# Minibinder design against a Clostridiaceae DUF3232 domain-containing protein

The starting design is a 92-residue minibinder that rests its first and third helices against a mostly helical surface of the target, a DUF3232 domain-containing protein from Clostridiaceae. All structures and binding effects here are computed predictions, not measurements.

Target sequence: MYKERIGKLAAKIKDNETLENLRFVEKDFSEYVRTVADTENILTIARFKYQGEEFREYVAGQMLLRKRAMACAVYSIKILNKICLLYDEPVIYTEDIRNTEQIACFCKSVVDELFESRKAA

Starting design: GPTAEQQIAVLKEVAQEIEEDFNRVKGISEERKEQMKAFVEKQVAKAKKEIEESGGKMTAAQLYQLLMKVAVALLDKAFDLIGEAIKEARRQ

Predicted complex (target, then binder):
């Protein structure tokens, strides 16, 4: 279940010193990953309803939604970092979390895993 | 606390980073880059006005929500343009 995997991601983040600063990020990321997860039901229905070019067009559109969700997650982390610096908020970054590319790669692999699990089903 | 000018500078940084990422997308025409630029300018002007009307008194959470609203709008436009570019390329 997509929500289960998002919950595992949230639990991993929760064990981090930056959890309070990442709550805005986690909420916004969860909403956009949930958008990707909700489209899984549409893709399942599409496999029974569409063939040929219509199916390929539908799948291409859904792949763009996944990339959009990932981009939103990356920018939410970047914006959080900029705001922390601007407002002199405590920078609760470790090297493991401060690198937005590491967080984006981790979020991307979670999203990719969700799509791969759907393919295997 | 941060001034309105400092808040606007962060707004412009965010918008510029998104536009630069869009401009790096392979196969995006100059026409689409100009469309994105115009949309970025429109969204930045709108958000800049909101920051100015607040007198620079936005909290961290308020500015975060404004900048996320801008970022989502810009990313929606960017992915619309990318989707149209893909459709055009497949017709060739």
């Amino acid at each position: 279940m997509y929500k289960e995997r998002i919950g595992k991601l949230a639990a991993k983040i929760k064990d981090n010193e930056t959890l309070e600063n990442l709550r805005f990020v986690e909420k916004d990321f969860s909403e956009y990953v949930r958008t990707v997860a909700d489209t899984e039901n549409i893709l399942t229905i599409a496999r029974f309803k569409y063939q040929g070019e219509e199916f390929r067009e539908y799948v291409a559109g859904q792949m763009l939604l996944r990339k959009r969700a990932m981009a939103c997650a990356v920018y939410s982390i970047k914006i959080l970092n900029k705001i922390c610096l601007l407002y002199d908020e405590p920078v609760i970054y470790t090297e493991d979390i401060r690198n937005t590319e590491q967080i984006a790669c981790f979020c991307k692999s979670v999203v990719d895993e969700l799509f791969e699990s759907r393919k295997a089903a | 606390g941060p001034t309105a000018e400092q808040q606007i500078a962060v707004l412009k940084e965010v918008a510029q980073e998104i536009e630069e990422d869009f401009n790096r997308v392979k196969g995006i025409s100059e026409e689409r880059k100009e469309q994105m630029k115009a949309f970025v300018e429109k969204q930045v002007a709108k958000a800049k006005k909101e920051i100015e009307e607040s007198g620079g008194k936005m909290t961290a959470a308020q500015l975060y929500q404004l900048l996320m609203k801008v970022a989502v709008a810009l990313l929606d436009k960017a992915f619309d343009l990318i989707g149209e570019a893909i459709k055009e390329a497949r017709r060739q």

Binder helix 3 lays L63, Y64, L67 and M68 on a hydrophobic patch around target I79 and I83, and continues through L75 and F79 toward target L64. On helix 1, binder E13 and E17 form salt bridges with target K82. Each mutant is made from the current lead, initially this design, and compared with it.

1. D21E+A60Q+I82F. Binder D21 hydrogen-bonds to target Y75, A60 rests on target Y87, and I82 grazes target L64. With these mutations, the binder is predicted to bind more tightly, and it becomes the current lead. E21 adds a salt bridge to target K78, Q60 hydrogen-bonds to target D15, E17 and T18, and F82 settles against target L64. Longer side chains seem to reach partners the originals miss, though no single mutation can be credited.

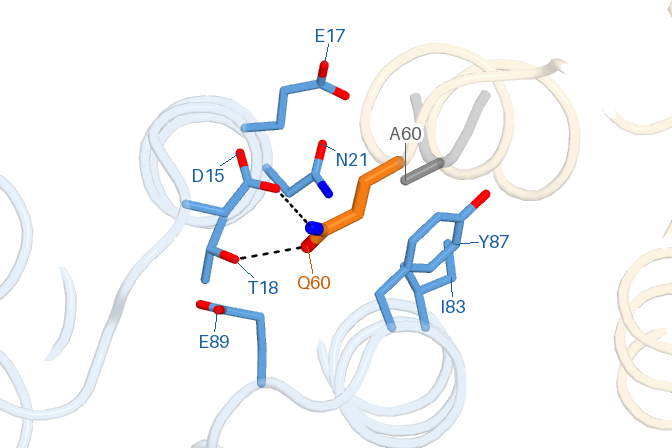
A60Q, with the old side chain gray, the new one orange, and target residues including D15, E17, T18 and Y87 blue. Each close-up shows one of several predicted models, with close polar atoms joined by dashes; the text follows the consensus of the predictions, so the two can differ.

2. P2S+Q60N+A71I. Binder P2 lies against target L86 and Y87, Q60 bonds to target D15, E17 and T18, and binder A71 just reaches target I79. The takeaway is that predicted binding deteriorates sharply. No reliable pose emerges, so new contacts are unknown. Asparagine may be too short for the glutamine's hydrogen bonds, but the starting design docks with alanine there, so the other mutations probably contribute.

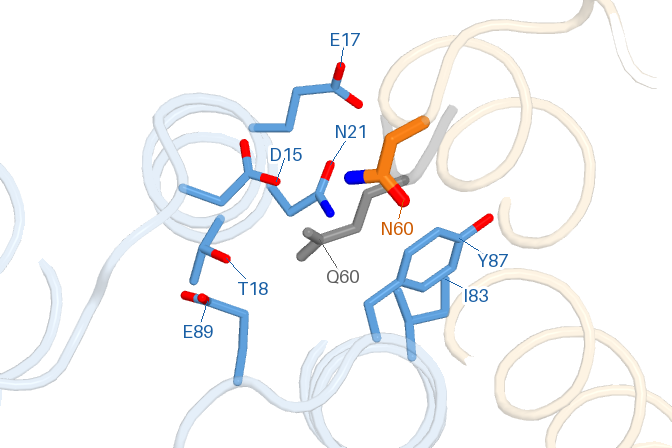
Q60N, overlaid on the lead's pose, near target D15, E17, T18 and N21.

3. V10Q+Q65Y+F79M. Binder V10 touches target K82, Q65 touches target F24, and F79 spans target L64, K67, R68 and A71. In the model, this combination likely disfavors complex formation strongly. The binder cannot be placed with confidence. A polar group at position 10 or a bulky ring at 65 could be responsible, but there are no contacts to separate the three effects.

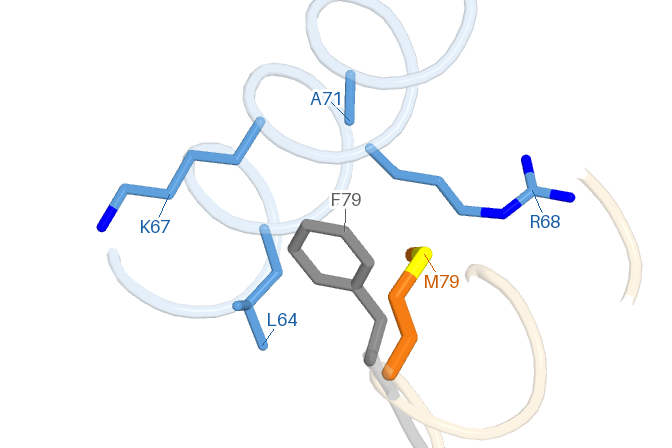
F79M, overlaid on the lead's pose, beside target L64, K67, R68 and A71.

4. E17Q+Y64N+F79I. Binder E17 pairs with target K82, Y64 sits among target N21, F24, I79, L80 and I83, and F79 covers the stretch from target L64 to A71. Modeling suggests that the binder loses much of its affinity, and its placement is uncertain. A small, polar asparagine probably cannot fill the tyrosine's largely hydrophobic site, and glutamine at 17 gives up a charge pair.

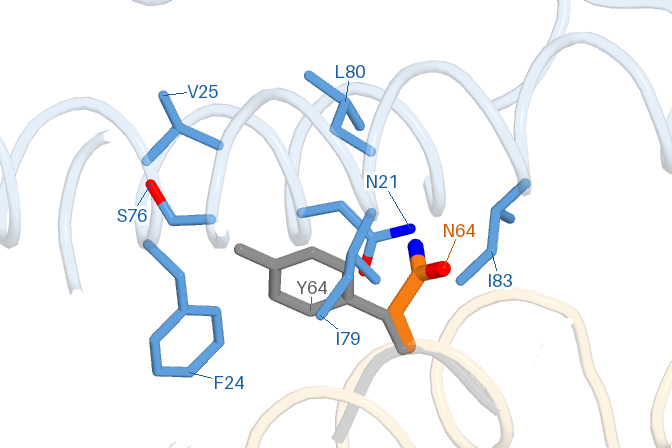
Y64N, overlaid on the lead's pose, among target F24, I79, L80 and I83.

5. A61Q+Y64D+F79D. Binder A61 contacts target E17, while Y64 and F79 cover the patches around target I79 and L64, respectively. If tested, this mutant is expected to come out far behind the current lead. It has no dependable pose. Replacing both rings with aspartate removes nonpolar surface and would put charges where shedding water is costly, a likely reason for the loss.

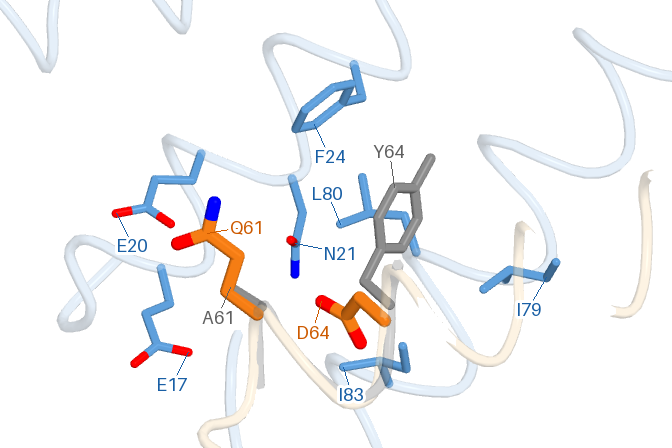
Y64D+A61Q, overlaid on the lead's pose, near target E17, F24, I79 and I83.

6. E17D+Q60A+Q65R. Binder E17 contacts target Y75 and K82, Q60 bonds to target D15, E17 and T18, and Q65 leans on target F24. With these mutations, the modeled binder appears to bind less tightly. D17 loses the salt bridge, binder A60 keeps only target Y87, and R65 finds no lasting partner. Binder E21 also lets go of target Y75 and K78. The shorter side chains at 17 and 60 plausibly lack the necessary reach.

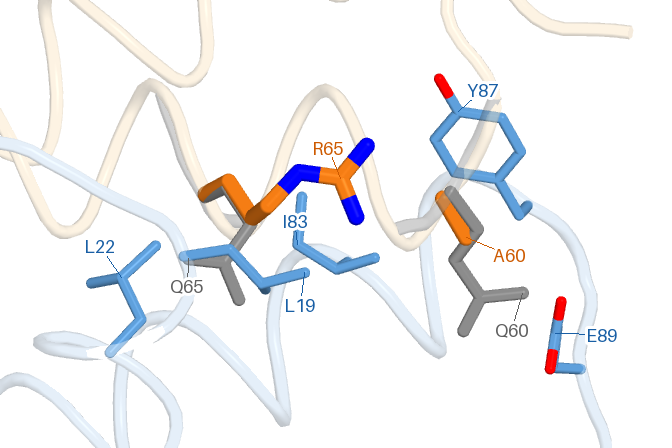
Q60A+Q65R, with the earlier binder overlaid on the new pose, near target L19, L22, I83 and Y87.

7. E13F+L75F+F79N. Binder E13 pairs with target K82, L75 lies on target A71, C72 and Y75, and F79 spans target L64 to A71. The computed takeaway is that binding deteriorates greatly. F13 touches target K82 without a salt bridge, F75 loses target C72, and N79 only brushes target L64 and R68. Binder E17 loses its salt bridge too, so weaker charge pairing and thinner packing probably both matter.

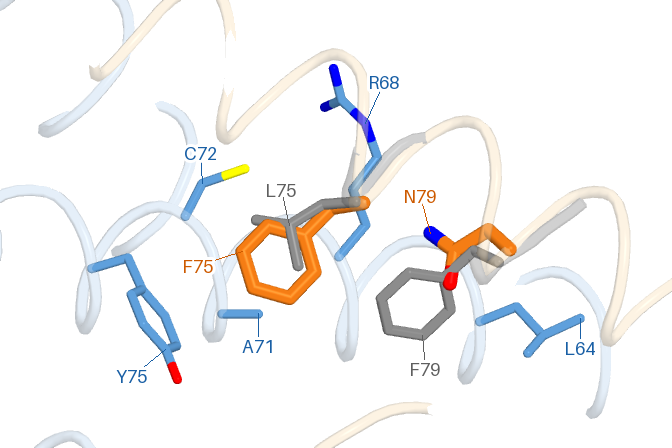
L75F+F79N, with the earlier binder overlaid on the new pose, beside target L64, R68, A71, C72 and Y75.

8. A61L+L63M+F79M. Binder A61 contacts target E17, L63 touches target I83, and F79 covers target L64, K67, R68 and A71. This set is predicted to favor complex formation and is carried into the current lead. L61 extends to target E20 and F24, M63 adds target Y87, and M79 keeps target L64 and K67. Broader packing at 61 and 63 may explain the gain. F79M also appears in mutant 3, so that loss probably owes more to V10Q or Q65Y.

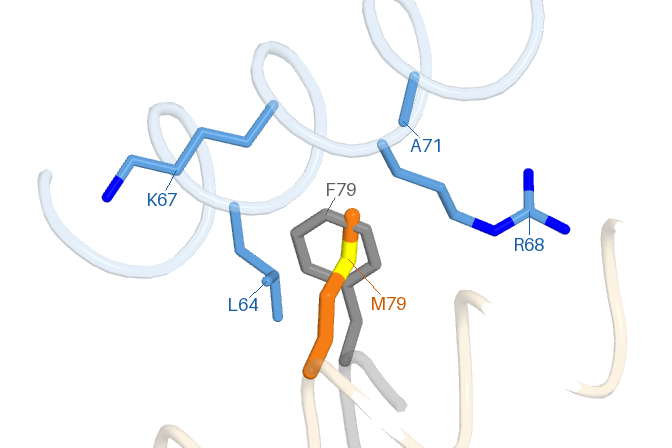
F79M beside target L64, K67, R68 and A71.

9. E13R+Q60E+M79L. Binder E13 pairs with target K82, Q60 bonds to target D15, E17, T18 and N21, and M79 rests on target L64 and K67. Modeling suggests a large loss of affinity, with no trustworthy pose. Charge repulsion is a plausible cause: R13 would face target K82, and E60 would sit by the acidic target D15 and E17.

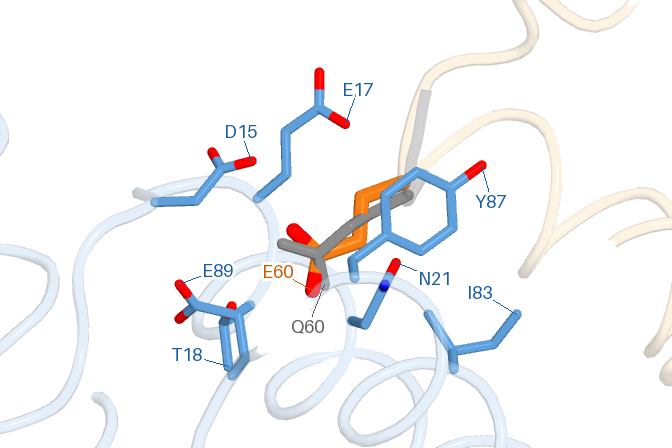
Q60E, overlaid on the lead's pose, near target D15, E17, T18 and N21.

10. E17Q+Y64T+L67V. Binder E17 pairs with target K82, Y64 nestles among target N21, F24, V25, I79 and L80, and L67 covers target I79 and I83. In a test, this mutant is expected to fall well behind the current lead. The model settles on no clear arrangement. Short, beta-branched threonine and valine would probably leave the central hydrophobic patch underfilled.

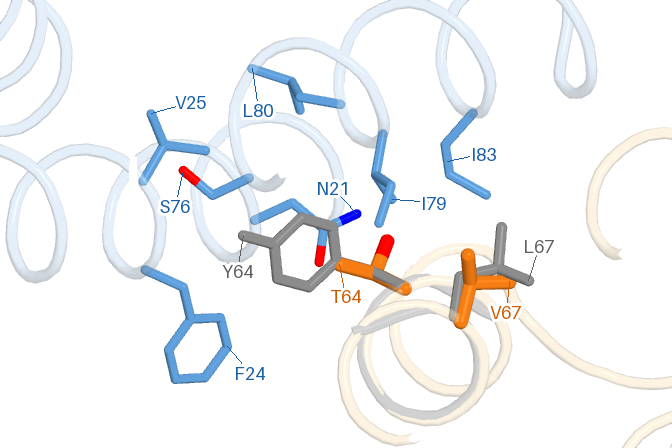
Y64T+L67V, overlaid on the lead's pose, among target F24, V25, I79 and I83.

11. A71R+V72R+I86M. Binder A71 grazes target I79, V72 grazes target R68 and C72, and I86 has no consistent contact. With these mutations, the binder is predicted to bind more tightly, and it becomes the current lead. R71 forms a salt bridge with target D28, hydrogen-bonds to the backbone of target C72, and lies along target Y75 and I79. M86 meets target A60. R71 looks the likeliest contributor, although it is not tried alone. The gain comes despite R72 sitting near the like-charged target R68 and binder E21 losing its salt bridge.

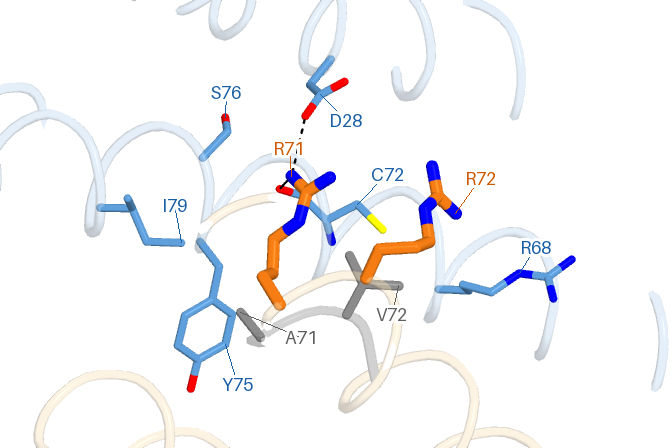
A71R+V72R near target D28, R68, C72, Y75 and I79.

12. E13S+D76N+R90Q. Binder E13 pairs with target K82, D76 brushes target R68, and R90 brushes target E57 and A60. The takeaway is a steep decline in predicted binding. S13 holds target K82 by a hydrogen bond alone, N76 and Q90 make no stable contact, and binder T59 and Q60 lose bonds around target D15 and E17. Removing three charges may weaken the attraction that keeps the binder seated.

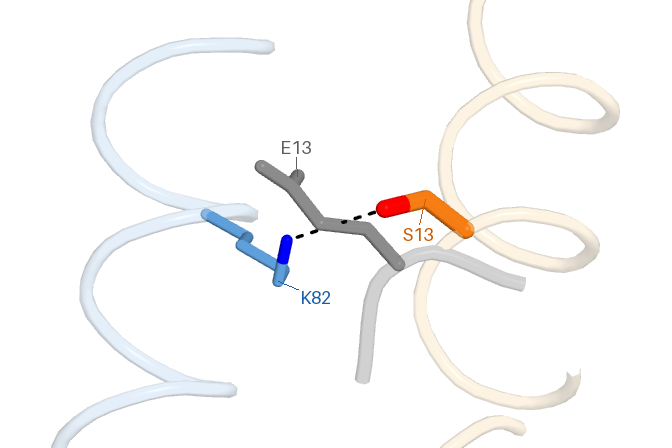
E13S beside target K82.

13. Q7V+A45G+F82I. Binder Q7 hydrogen-bonds to target Y87, A45 on helix 2 has no regular target partner, and F82 lies on target L64 and K67. By prediction, these mutations strongly disfavor complex formation and leave the pose unresolved. Valine cannot make the side-chain hydrogen bond, glycine may destabilize helix 2, and isoleucine probably covers less surface than the ring.

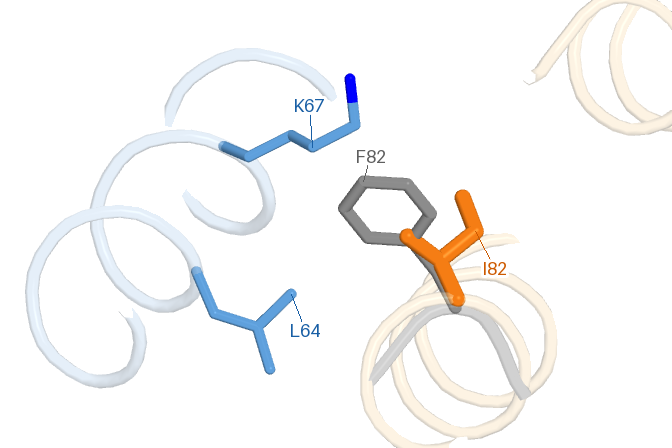
F82I, overlaid on the lead's pose, beside target L64 and K67.

14. E17A+M63W+D76E. Binder E17 bonds to target Y75 and K82, M63 fits against target I83 and Y87, and D76 lightly touches target R68. Modeling suggests that affinity drops heavily, and no convincing pose remains. Alanine removes a salt bridge, and tryptophan may be too bulky for a site that accepts leucine and methionine.

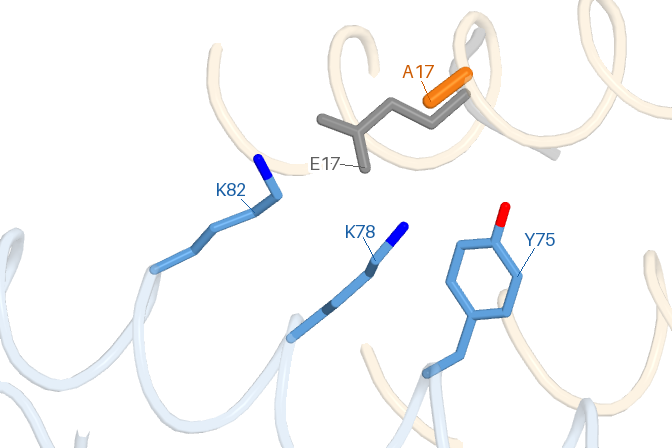
Binder E17A, overlaid on the lead's pose, near target Y75, K78 and K82.

15. E17Q+L75I+D76E. Binder E17 pairs with target K82, L75 lies on target A71, C72 and Y75, and D76 skims target R68. If tested, this mutant is predicted to trail the current lead by a wide margin. Its docking is uncertain. The changes look conservative, but glutamine lacks the charge, and isoleucine branches nearer the backbone than leucine, which may spoil the fit.

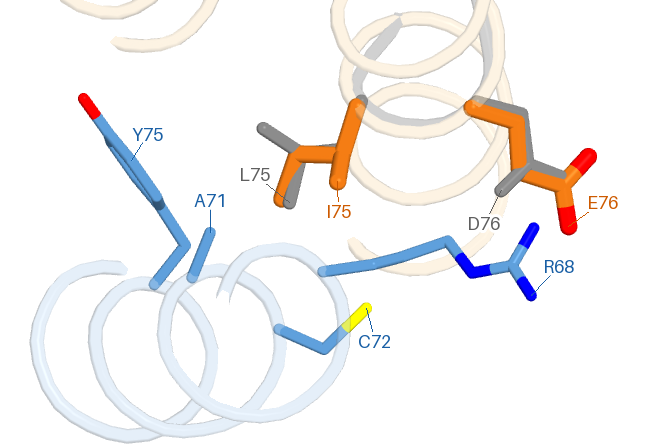
L75I+D76E, overlaid on the lead's pose, beside target R68, A71, C72 and Y75.

16. E13Q+T59M+L67V. Binder E13 pairs with target K82, loop residue T59 bonds to target E17 and Y87, and L67 covers target I79 and I83. With these mutations, the modeled binder appears to bind far less tightly and cannot be reliably positioned. Losing a charge, a hydrogen-bonding hydroxyl and some hydrophobic reach could each contribute.

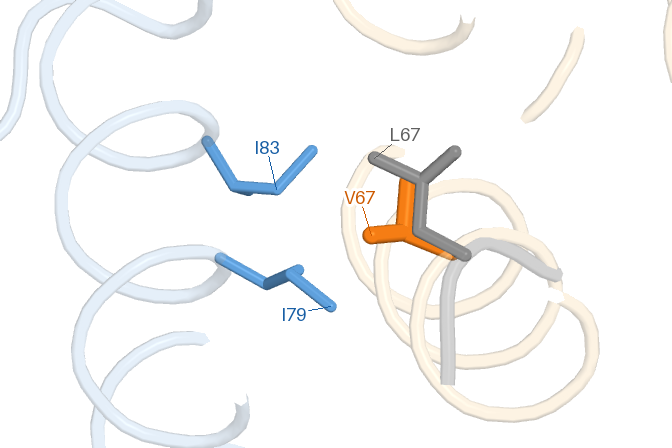
L67V, overlaid on the lead's pose, beside target I79 and I83.

17. V14L+E17R+T59I. Binder V14 sits against target I79 and K82, binder E17 pairs with that same lysine, and T59 bonds to target E17 and Y87. The takeaway from the model is that binding deteriorates severely, with no credible pose. R17 would probably repel target K82, and isoleucine lacks threonine's hydroxyl. The effect of V14L cannot be separated from these.

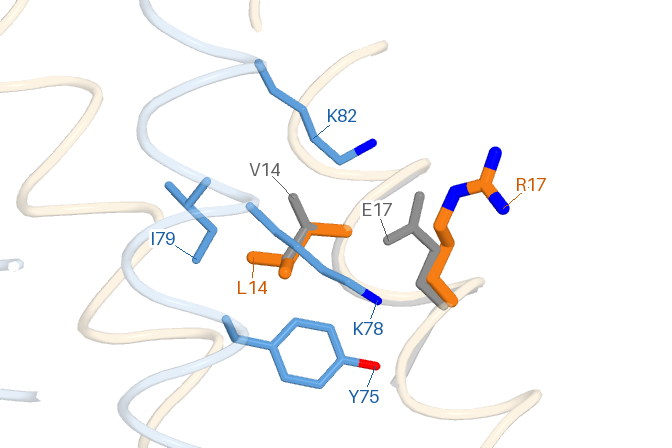
Binder E17R+V14L, overlaid on the lead's pose, near target Y75, K78, I79 and K82.

18. V14M+L61Y+R71P. Binder V14 touches target I79 and K82, L61 touches target E17 and E20, and R71 engages target D28, C72, Y75 and I79. This set is expected to disfavor complex formation strongly. No bound arrangement is well supported. Proline removes the arginine's salt bridge and probably distorts helix 3, while the larger residues at 14 and 61 may add crowding.

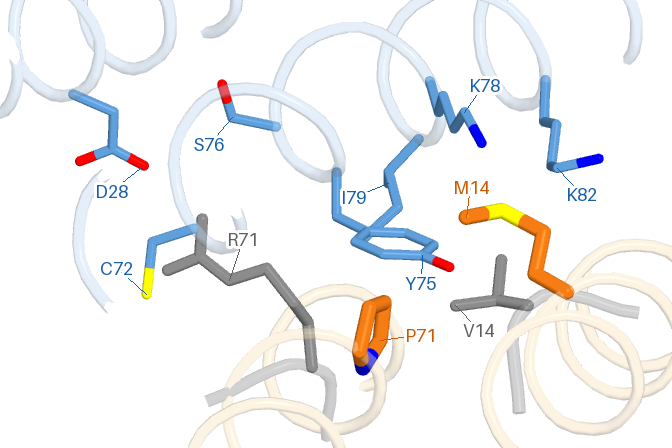
R71P+V14M, overlaid on the lead's pose, near target D28, C72, Y75, I79 and K82.

19. M63Y+F82L+M86T. Binder M63 contacts target I83 and Y87, F82 contacts target L64 and K67, and M86 contacts target A60. Modeling suggests that the binder loses a great deal of affinity, and its position is undetermined. As with tryptophan in mutant 14, a rigid ring may fit poorly at 63, and smaller residues at 82 and 86 may loosen the far end of helix 3.

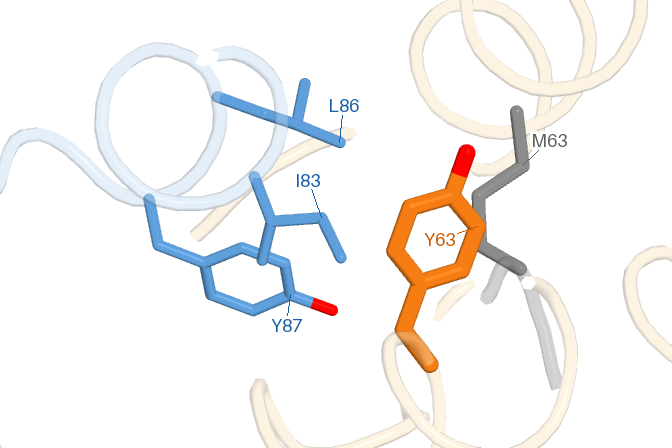
M63Y beside target I83, L86 and Y87.

The best design overall is mutant 11, which carries D21E+A60Q+A61L+L63M+A71R+V72R+F79M+I82F+I86M. It is predicted to bind far better than the starting design, and its interface is modeled with confidence.

Final design: GPTAEQQIAVLKEVAQEIEEEFNRVKGISEERKEQMKAFVEKQVAKAKKEIEESGGKMTQLQMYQLLMKVRRALLDKAMDLFGEAMKEARRQ

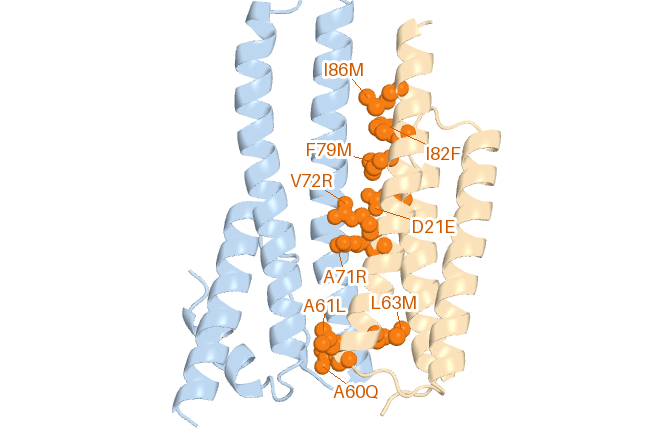
The final complex, with the target pale blue, the binder pale orange, and side chains that differ from the start as orange spheres.

The predictions favor a binder with a well-filled hydrophobic center, although the grouped mutations make each position's preference an inference. Binder Y64 supplies a large aromatic side chain among target F24, I79, L80 and I83, flanked by leucine at 67 and flexible methionine at 63. Binder L61 and L75 extend the packing to either side, and M79, F82 and M86 continue it toward target L64 and A60.

Around that center, the predictions favor long polar side chains matched to their partners. These are glutamates at binder 13 and 17 for target K82, glutamate at 21 for target Y75, glutamine at 60 for target D15, T18 and N21, and arginine at 71 for target D28. Binder Q7 and T59 add hydrogen bonds to target Y87 and E17, respectively.

They disfavor combinations that shrink binder 64 or 67, put aromatic rings at 63, or place small polar residues at 79. The same holds for removing or reversing the charges facing target K82, shortening or acidifying binder Q60, and putting proline into helix 3.